# Mutating a minibinder against a nucleoid-associated protein

The target is a nucleoid-associated protein from Streptosporangiales.

Target sequence: MMKRDESTGDPELDRLMAEFKSNSKELSGVMEQIGDVRGQATGAGDRITVQVSSSGELTSLRIDPRAMKMGSEELAEAILDAARRATEDAARRLMDLTRPYLGEDDRQAPPRR

Starting binder sequence: NSSISREKYLKALKILYDEAEAGPLMRALGKEIIKSLPENDEKLMNKQIELFLMKMGISEERFVEVVKKVLAE

Backbone model:
């Protein structure tokens, strides 16, 4: 839903809100690319593959037919473990993708000499 | 000539972070944004604030509301 524009009553906040609007098309494009990020992990000797979205939702679960011979409790634990690792993978990918936009700052890096 | 310090923005972002309903990935990103908010690059800081609001699902109206509360303290 589109937000309504409002004056804040504070000149600096008004300037900030105007800056947000000025950059909104470009930023929305970047956000869509970030939204496409998926995290992935495997479990049960690669017989389980889990994929999660950038919001952490489970978006794909593949279970090799041979994994269906596991007990139900063991299978459930393997899936949960893979999902946790897939979430960690997605977080790393999100951070890597956003780094140029979030201000990777060479000027603050320690000197190499 | 800014009247709103980085410290004030950080305080506001931390309040918004605590109240936001976001999944673990977006929360990890939001925490990283707060941690790395620049001191000396206002344009970059503004981009990071905007990214924070969009990914944490925080309206601009709520952001302004919280910043005003921080300024009034």
């Amino acid at each position: 839903m589109m937000k309504r524009d409002e004056s804040t009553g504070d000149p600096e906040l008004d300037r900030l809100m105007a800056e947000f609007k000025s950059n909104s098309k470009e930023l929305s494009g970047v956000m869509e690319q970030i939204g496409d990020v998926r995290g992935q992990a495997t479990g049960a000797g690669d017989r389980i593959t889990v994929q999660v979205s950038s919001s952490g939702e489970l978006t794909s679960l593949r279970i090799d037919p041979r994994a269906m011979k596991m007990g139900s409790e063991e299978l459930a634990e393997a899936i949960l473990d893979a999902a946790r690792r897939a979430t960690e993978d997605a977080a790393r990918r999100l951070m890597d993708l956003t780094r140029p936009y979030l201000g990777e700052d060479d000027r603050q890096a320690p000197p190499r000499r | 000539n800014s009247s709103i310090s980085r410290e004030k923005y950080l305080k506001a972002l931390k309040i918004l972070y605590d109240e936001a309903e976001a999944g673990p990935l977006m929360r990890a990103l939001g925490k990283e944004i707060i941690k790395s908010l620049p001191e000396n690059d206002e344009k970059l800081m503004n981009k990071q604030i905007e990214l924070f609001l969009m990914k944490m699902g925080i309206s601009e109206e709520r952001f302004v509301e919280v910043v005003k509360k921080v300024l009034a303290e």

All structures and binding outcomes here are computed predictions, not experimental measurements.

## 1. Leu51→Ala/Leu71→Val

Applied to the starting design, Leu51→Ala/Leu71→Val is predicted to strongly disfavor binding. Binder Leu51, in helix 3, originally packs against target Tyr101 and Leu102, while binder Leu71, in helix 4, only grazes target Asp10. The candidate has no reliable bound pose. Stripping hydrophobic surface from position 51 is the likelier cause, but the mutations are not separated. The starting design remains the running best.

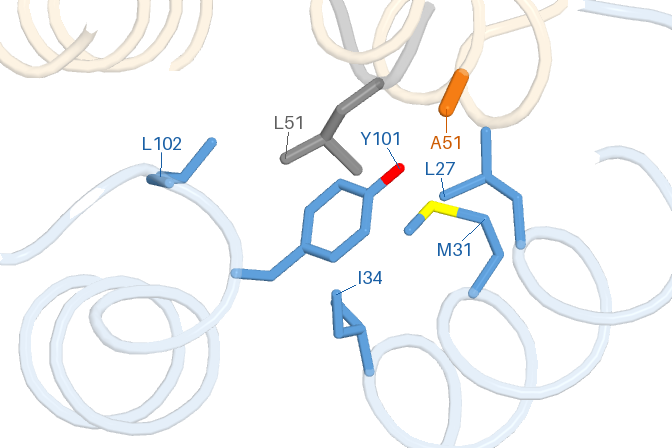
Leu51→Ala laid onto the earlier pose near target Tyr101 and Leu102, with the old side chain gray, the new one orange and target residues blue. The close-ups each come from a single predicted structure, whose polar contacts are dashed; some don't hold up in repeat predictions, and the text doesn't count them.

## 2. Met26→Trp

In terms of binding the target, Met26→Trp presumably makes the binder superior to the running best. Binder Met26, in helix 2, rests on target Ser54 and Leu94, which the tryptophan only brushes. The pose shifts: binder Leu29 and Ile33 gain target Met95, Leu29 leaves target Thr98, binder Lys47 trades target Tyr101 for Leu102, and binder Gln48 loses Leu102. The benefit may come from this reseating, since the ring's own contacts do not explain it. Trp26 is carried forward.

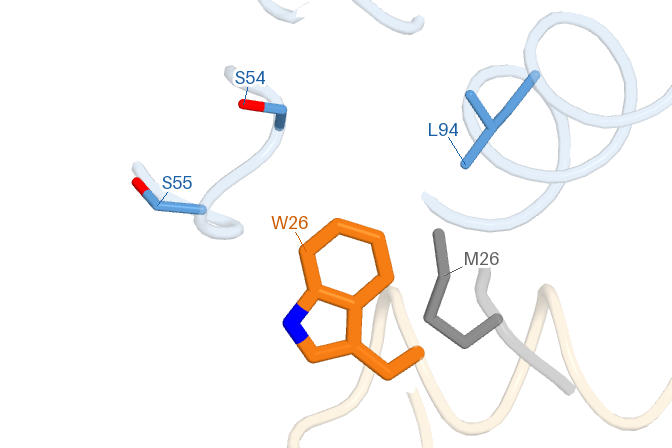
Met26→Trp with target Ser54, Ser55 and Leu94.

## 3. Lys55→Val

Basically, Lys55→Val pushes predicted binding sharply upward. Binder Lys55, in helix 3, makes only glancing contact with target Met31, whereas valine packs against it. A compact, uncharged side chain plausibly suits this nonpolar patch better than a long, charged one. Binder Trp26 also settles onto target Ile34 and hydrogen-bonds to the backbone of target Ser54, while binder Leu25 trades target Ser54 and Ala90 for Leu94. Val55 joins the running best.

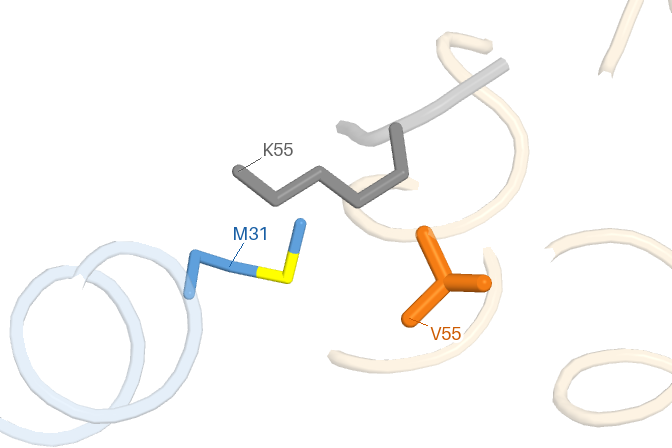
Lys55→Val with target Met31.

## 4. Leu25→Met

Following Leu25→Met, the modelled complex with the target is less stable. Binder Leu25, in helix 2, sits on target Thr87, Ala91 and Leu94. Methionine trades Ala91 for Ala90 and spreads onto the target's Ser54–Gly56 loop, while binder Trp26 loses its hydrogen bond to that loop. The longer, more flexible chain may intrude on its neighbor's site, so a wider reach need not help. Leu25 stays.

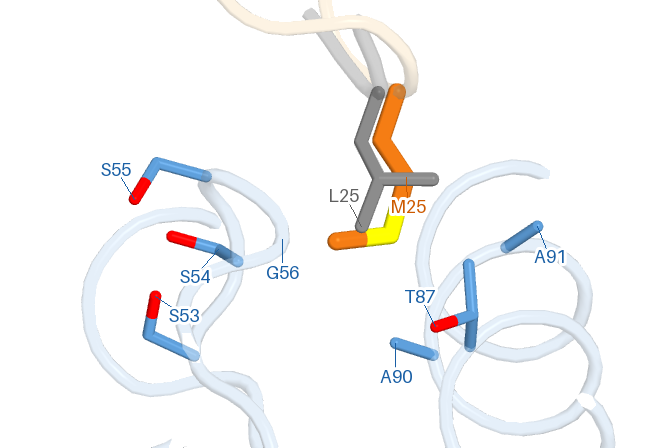
Leu25→Met with the target's Ser53–Gly56 loop, Thr87, Ala90 and Ala91.

## 5. Glu50→Tyr

Applied to the running best, Glu50→Tyr strongly disfavors binding in the prediction. Binder Glu50, in helix 3, lies against target Phe20 and Leu27. Tyrosine keeps both, adds target Asn23 and hydrogen-bonds to target Ser24. However, binder Trp26, Asn46 and Met54 lose their packing on target Met31, Glu19 and Leu27, respectively. The ring may win its local contacts by displacing the surrounding interface. The mutation is dropped.

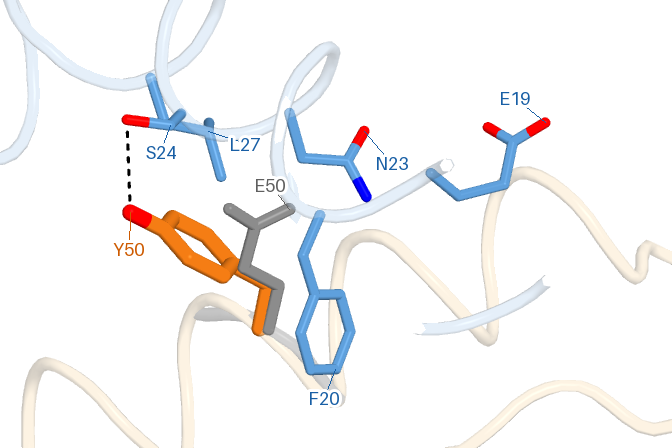
Glu50→Tyr with target Phe20, Asn23, Ser24 and Leu27.

## 6. Glu50→Asp

In terms of binding the target, Glu50→Asp presumably makes the binder far inferior to the running best. Aspartate still touches target Phe20 and Leu27, but binder Ile33 loses target Leu102 and binder Lys47 loses Leu27. These changes hardly explain so large a drop. Aspartate is a poorer helix former and holds its charge closer to the backbone, perhaps too near the hydrophobic partners. Together with tyrosine, it suggests that glutamate's length and slim shape matter. Glu50 stays.

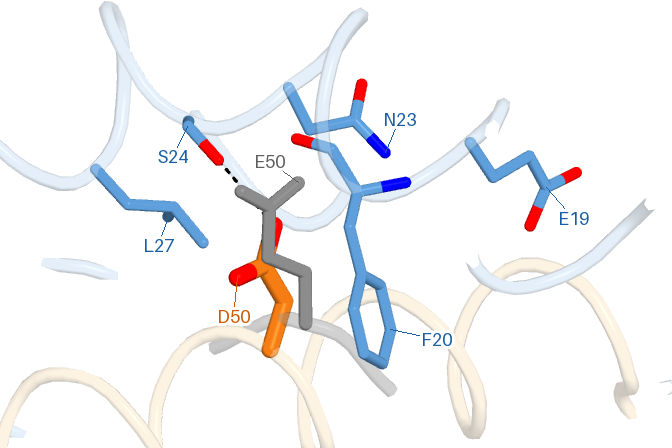
Glu50→Asp with target Phe20, Asn23, Ser24 and Leu27.

## 7. Leu51→Lys/Met54→Ile

Basically, Leu51→Lys/Met54→Ile pushes predicted binding steeply downward. In the running best, binder Leu51 lightly touches target Leu27, Val30, Met31 and Tyr101, and binder Met54 packs on target Leu27, Ser28 and Met31. The candidate yields no dependable pose. Lysine brings a charge into largely nonpolar surroundings, and isoleucine adds a branch close to the helix backbone. Either could be responsible, and neither is kept.

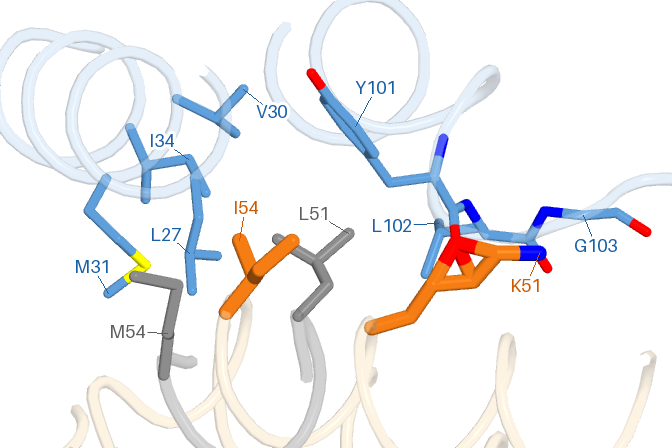
Leu51→Lys/Met54→Ile with target Leu27, Val30, Met31 and Tyr101.

## 8. Gln48→Ala/Met54→Lys

Following Gln48→Ala/Met54→Lys, the complex with the target is predicted to be more stable. Binder Gln48, in helix 3, packs on target Tyr101 and Leu102 and hydrogen-bonds to the backbone of target Gly103; alanine merely skims Tyr101. Binder Lys54 gives up target Ser28 but keeps Leu27 and Met31, probably through the nonpolar stem of its side chain. Meanwhile, binder Leu29 gains target Leu94 and Met95.

Alanine's preference for helices or better seating of helix 2 could outweigh the lost contacts, but neither mutation can be credited alone. Both are carried forward.

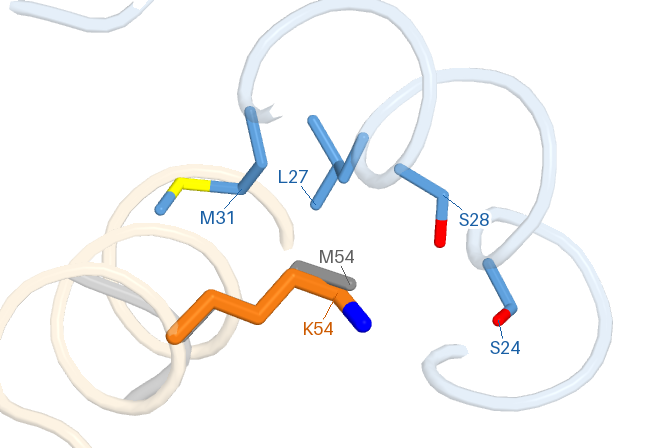
Met54→Lys with target Ser24, Leu27, Ser28 and Met31.

## 9. Trp26→Lys/Glu60→Phe

Applied to the running best, Trp26→Lys/Glu60→Phe is computed to be about binding-neutral. Binder Trp26 packs on target Met31 and Ile34 and hydrogen-bonds to the backbone of target Ser54, whereas lysine finds no lasting partner. In helix 4, binder Phe60 keeps glutamate's contacts with target Met17 and Phe20 and adds Thr8. A gain there may offset a loss at position 26, or both effects may be small. The running best is unchanged.

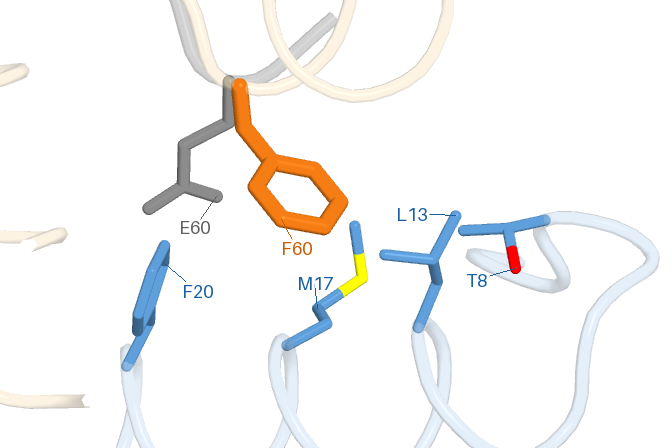
Glu60→Phe with target Thr8, Leu13, Met17 and Phe20.

## 10. Ala28→Met

In terms of binding the target, Ala28→Met presumably leaves the binder on par with the running best. Binder Ala28, in helix 2, has no persistent target contact. Methionine reaches target Ala91 and Met95, while binder Glu60 loses target Met17. The new packing is chemically well matched, but may only repay the cost of ordering a flexible side chain. Ala28 stays.

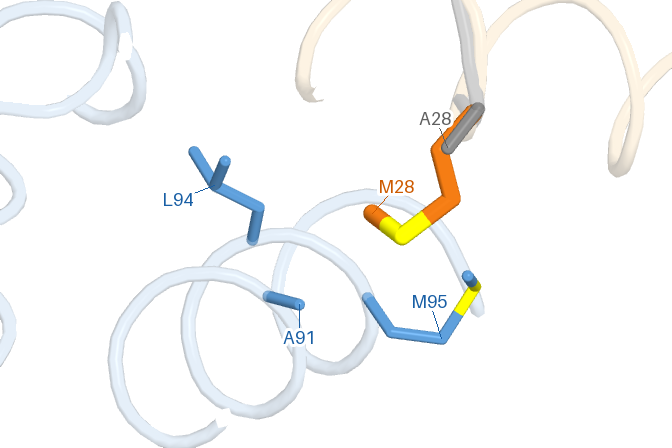
Ala28→Met with target Ala91, Leu94 and Met95.

## 11. Phe63→Trp

Basically, Phe63→Trp is expected to push binding far downward. Binder Phe63, in helix 4, fits against target Leu16, Met17 and Phe20. Tryptophan keeps the first two but loses Phe20, and the salt bridge from binder Lys43 to target Glu19 disappears. This hydrophobic site seems sized for a single ring, with the larger indole unable to sit the same way. Phe63 is retained.

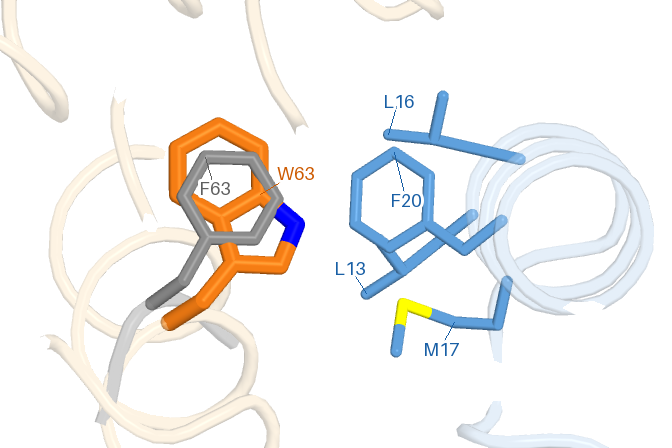
Phe63→Trp with target Leu13, Leu16, Met17 and Phe20.

## 12. Leu44→Val/Lys68→Arg

Following Leu44→Val/Lys68→Arg, the modelled complex is less stable. Binder Leu44, in helix 3, packs on target Tyr101, while valine contacts target Leu102 instead. In helix 4, binder Arg68 reproduces lysine's packing on target Thr8 and its hydrogen bond to that residue's backbone. The binder's Lys43 salt bridge is lost. Suspicion falls on valine, which is shorter and less suited to helices, though its effect is not isolated. Both mutations are dropped.

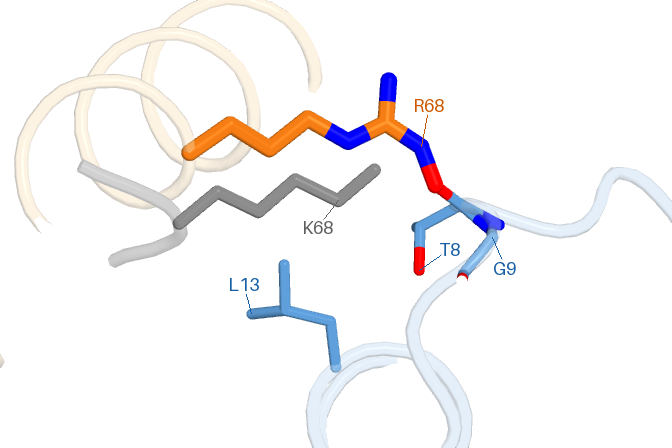
Lys68→Arg with target Thr8, Gly9 and Leu13.

## 13. Ile4→Val

Applied to the running best, Ile4→Val is predicted to be roughly binding-neutral. Binder Ile4, in the N-terminal loop, packs on target Glu12 and Leu13 and makes a backbone hydrogen bond to Glu12. Valine holds no stable contact with the target. That this costs so little suggests the loop is a loose, peripheral part of the interface. Ile4 stays.

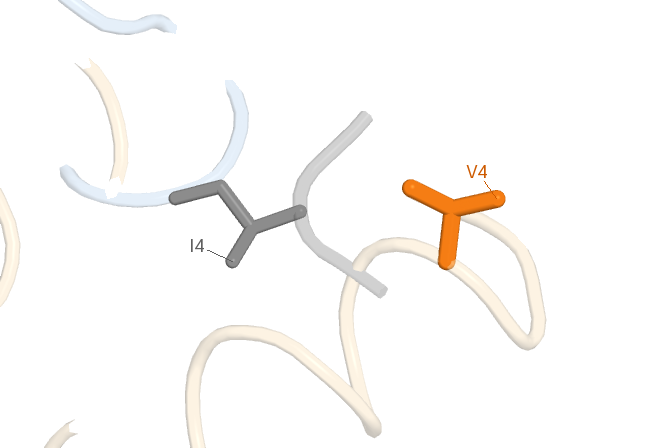
Ile4→Val, with the old binder laid onto the new pose and no target residue near enough to draw.

## 14. Lys54→Tyr

In terms of binding the target, Lys54→Tyr presumably makes the binder inferior to the running best. Binder Lys54 spans target Leu27 and Met31, but tyrosine keeps only Met31, and the binder's Lys43 salt bridge is again lost. Methionine and lysine both reach Leu27 from here, which suggests that a flexible, unbranched chain follows this surface better than a rigid ring. Lys54 is retained.

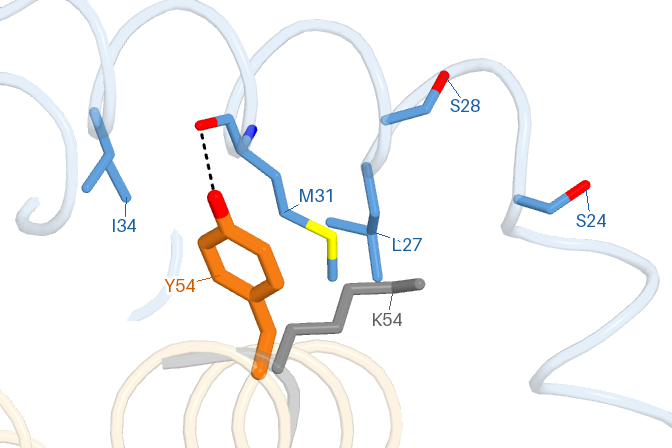
Lys54→Tyr with target Leu27, Ser28, Met31 and Ile34.

## 15. Tyr9→Phe/Leu51→Ala

Basically, Tyr9→Phe/Leu51→Ala pushes computed binding sharply downward. Binder Tyr9, in helix 1, packs on target Leu16, and binder Leu51 on target Tyr101. With both mutated, no convincing pose emerges. Phenylalanine removes only a hydroxyl, whereas alanine removes most of a side chain. Every candidate that replaces Leu51 has lost its pose, which implicates this leucine, although it is never mutated alone. The running best stands.

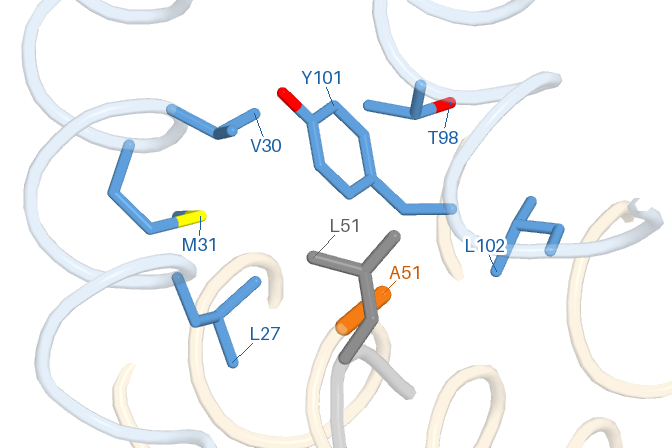
Leu51→Ala with target Leu27, Val30, Met31 and Tyr101.

## 16. Val64→Ala

Following Val64→Ala, the complex with the target is predicted to be much less stable. Binder Val64, in helix 4, packs on target Thr8 and Met17. Alanine loses Thr8 and only grazes target Leu13 and Met17. Binder Ile4 gains target Asp10, and the binder's Lys43 salt bridge breaks. Removing valine's methyl groups probably leaves this site underfilled. Val64 stays.

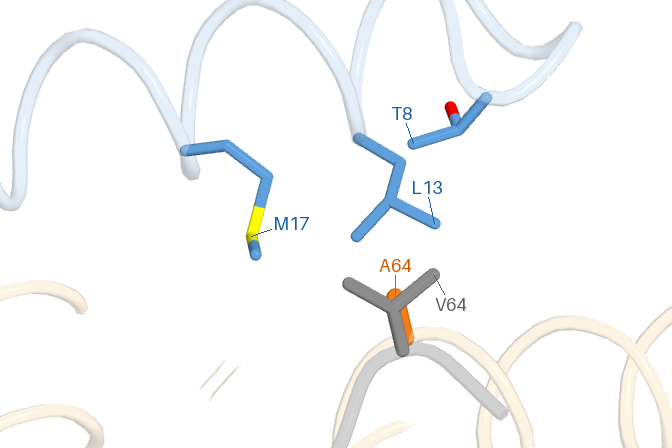
Val64→Ala with target Thr8, Leu13 and Met17.

## 17. Lys43→Glu/Val64→Ile

Applied to the running best, Lys43→Glu/Val64→Ile is about binding-neutral in the prediction. Reversing the charge of binder Lys43, in helix 3, removes its salt bridge to target Glu19, and binder Asn46 also stops packing on Glu19. Binder Ile64 preserves valine's contacts with target Thr8 and Met17. Unless isoleucine masks a loss, the salt bridge contributes little and is unlikely to explain the earlier setbacks by itself. Neither mutation is adopted.

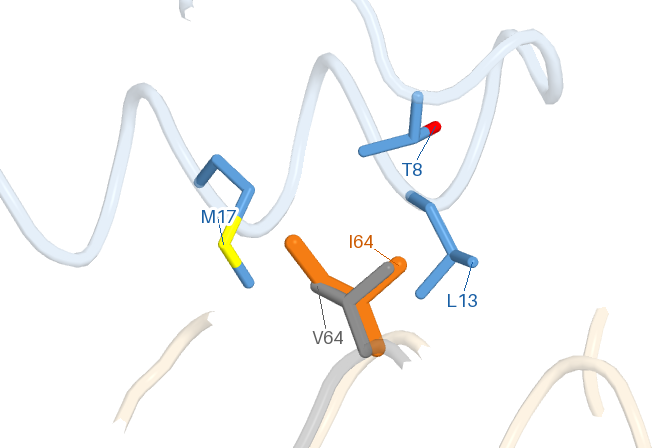
Val64→Ile with target Thr8, Leu13 and Met17.

## The best design

Candidate 8 is the best overall, carrying Met26→Trp/Gln48→Ala/Met54→Lys/Lys55→Val. It is predicted to bind far better than the starting design, and its interface is modelled with confidence.

Final binder sequence: NSSISREKYLKALKILYDEAEAGPLWRALGKEIIKSLPENDEKLMNKAIELFLKVMGISEERFVEVVKKVLAE

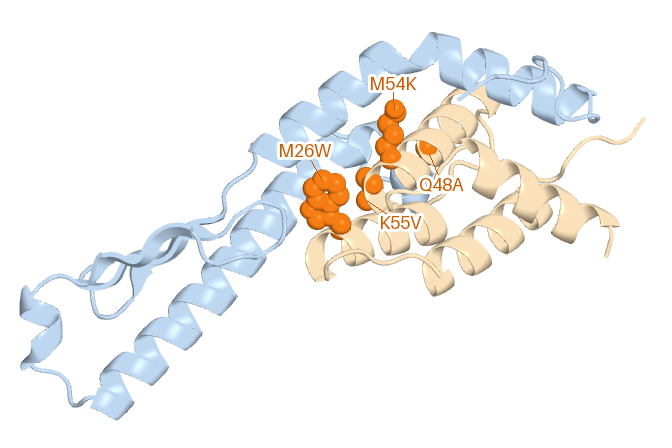
The whole final complex, with the target pale blue, the binder pale orange and the side chains that differ from the start as orange spheres.

## What this target wants from a binder

The predictions favor well-fitted nonpolar packing along the target's helices. Against target Leu16, Met17 and Phe20, they favor phenylalanine at binder position 63 over the bulkier tryptophan. Next to it, position 64 appears to need a branched hydrophobic side chain for target Thr8 and Met17: valine or probably isoleucine, but not alanine.

On binder helix 3, they favor Glu50 against target Phe20 and Leu27, a flexible, unbranched chain at 54 across target Leu27 and Met31, and Val55 on Met31, the clearest single gain. Binder Leu51, beside target Tyr101, looks important to keep. On helix 2, they favor Leu25 against target Thr87, Ala91 and Leu94, and Trp26 near target Met31, Ile34 and Ser54, although the tryptophan can be traded away when Phe60 comes with the change.

Binder positions 4 and 28, and perhaps 43, seem more forgiving. The predictions argue against shrinking or charging binder position 51, shortening Glu50, putting tyrosine at 50 or 54, and adding reach that disturbs a neighbor's fit.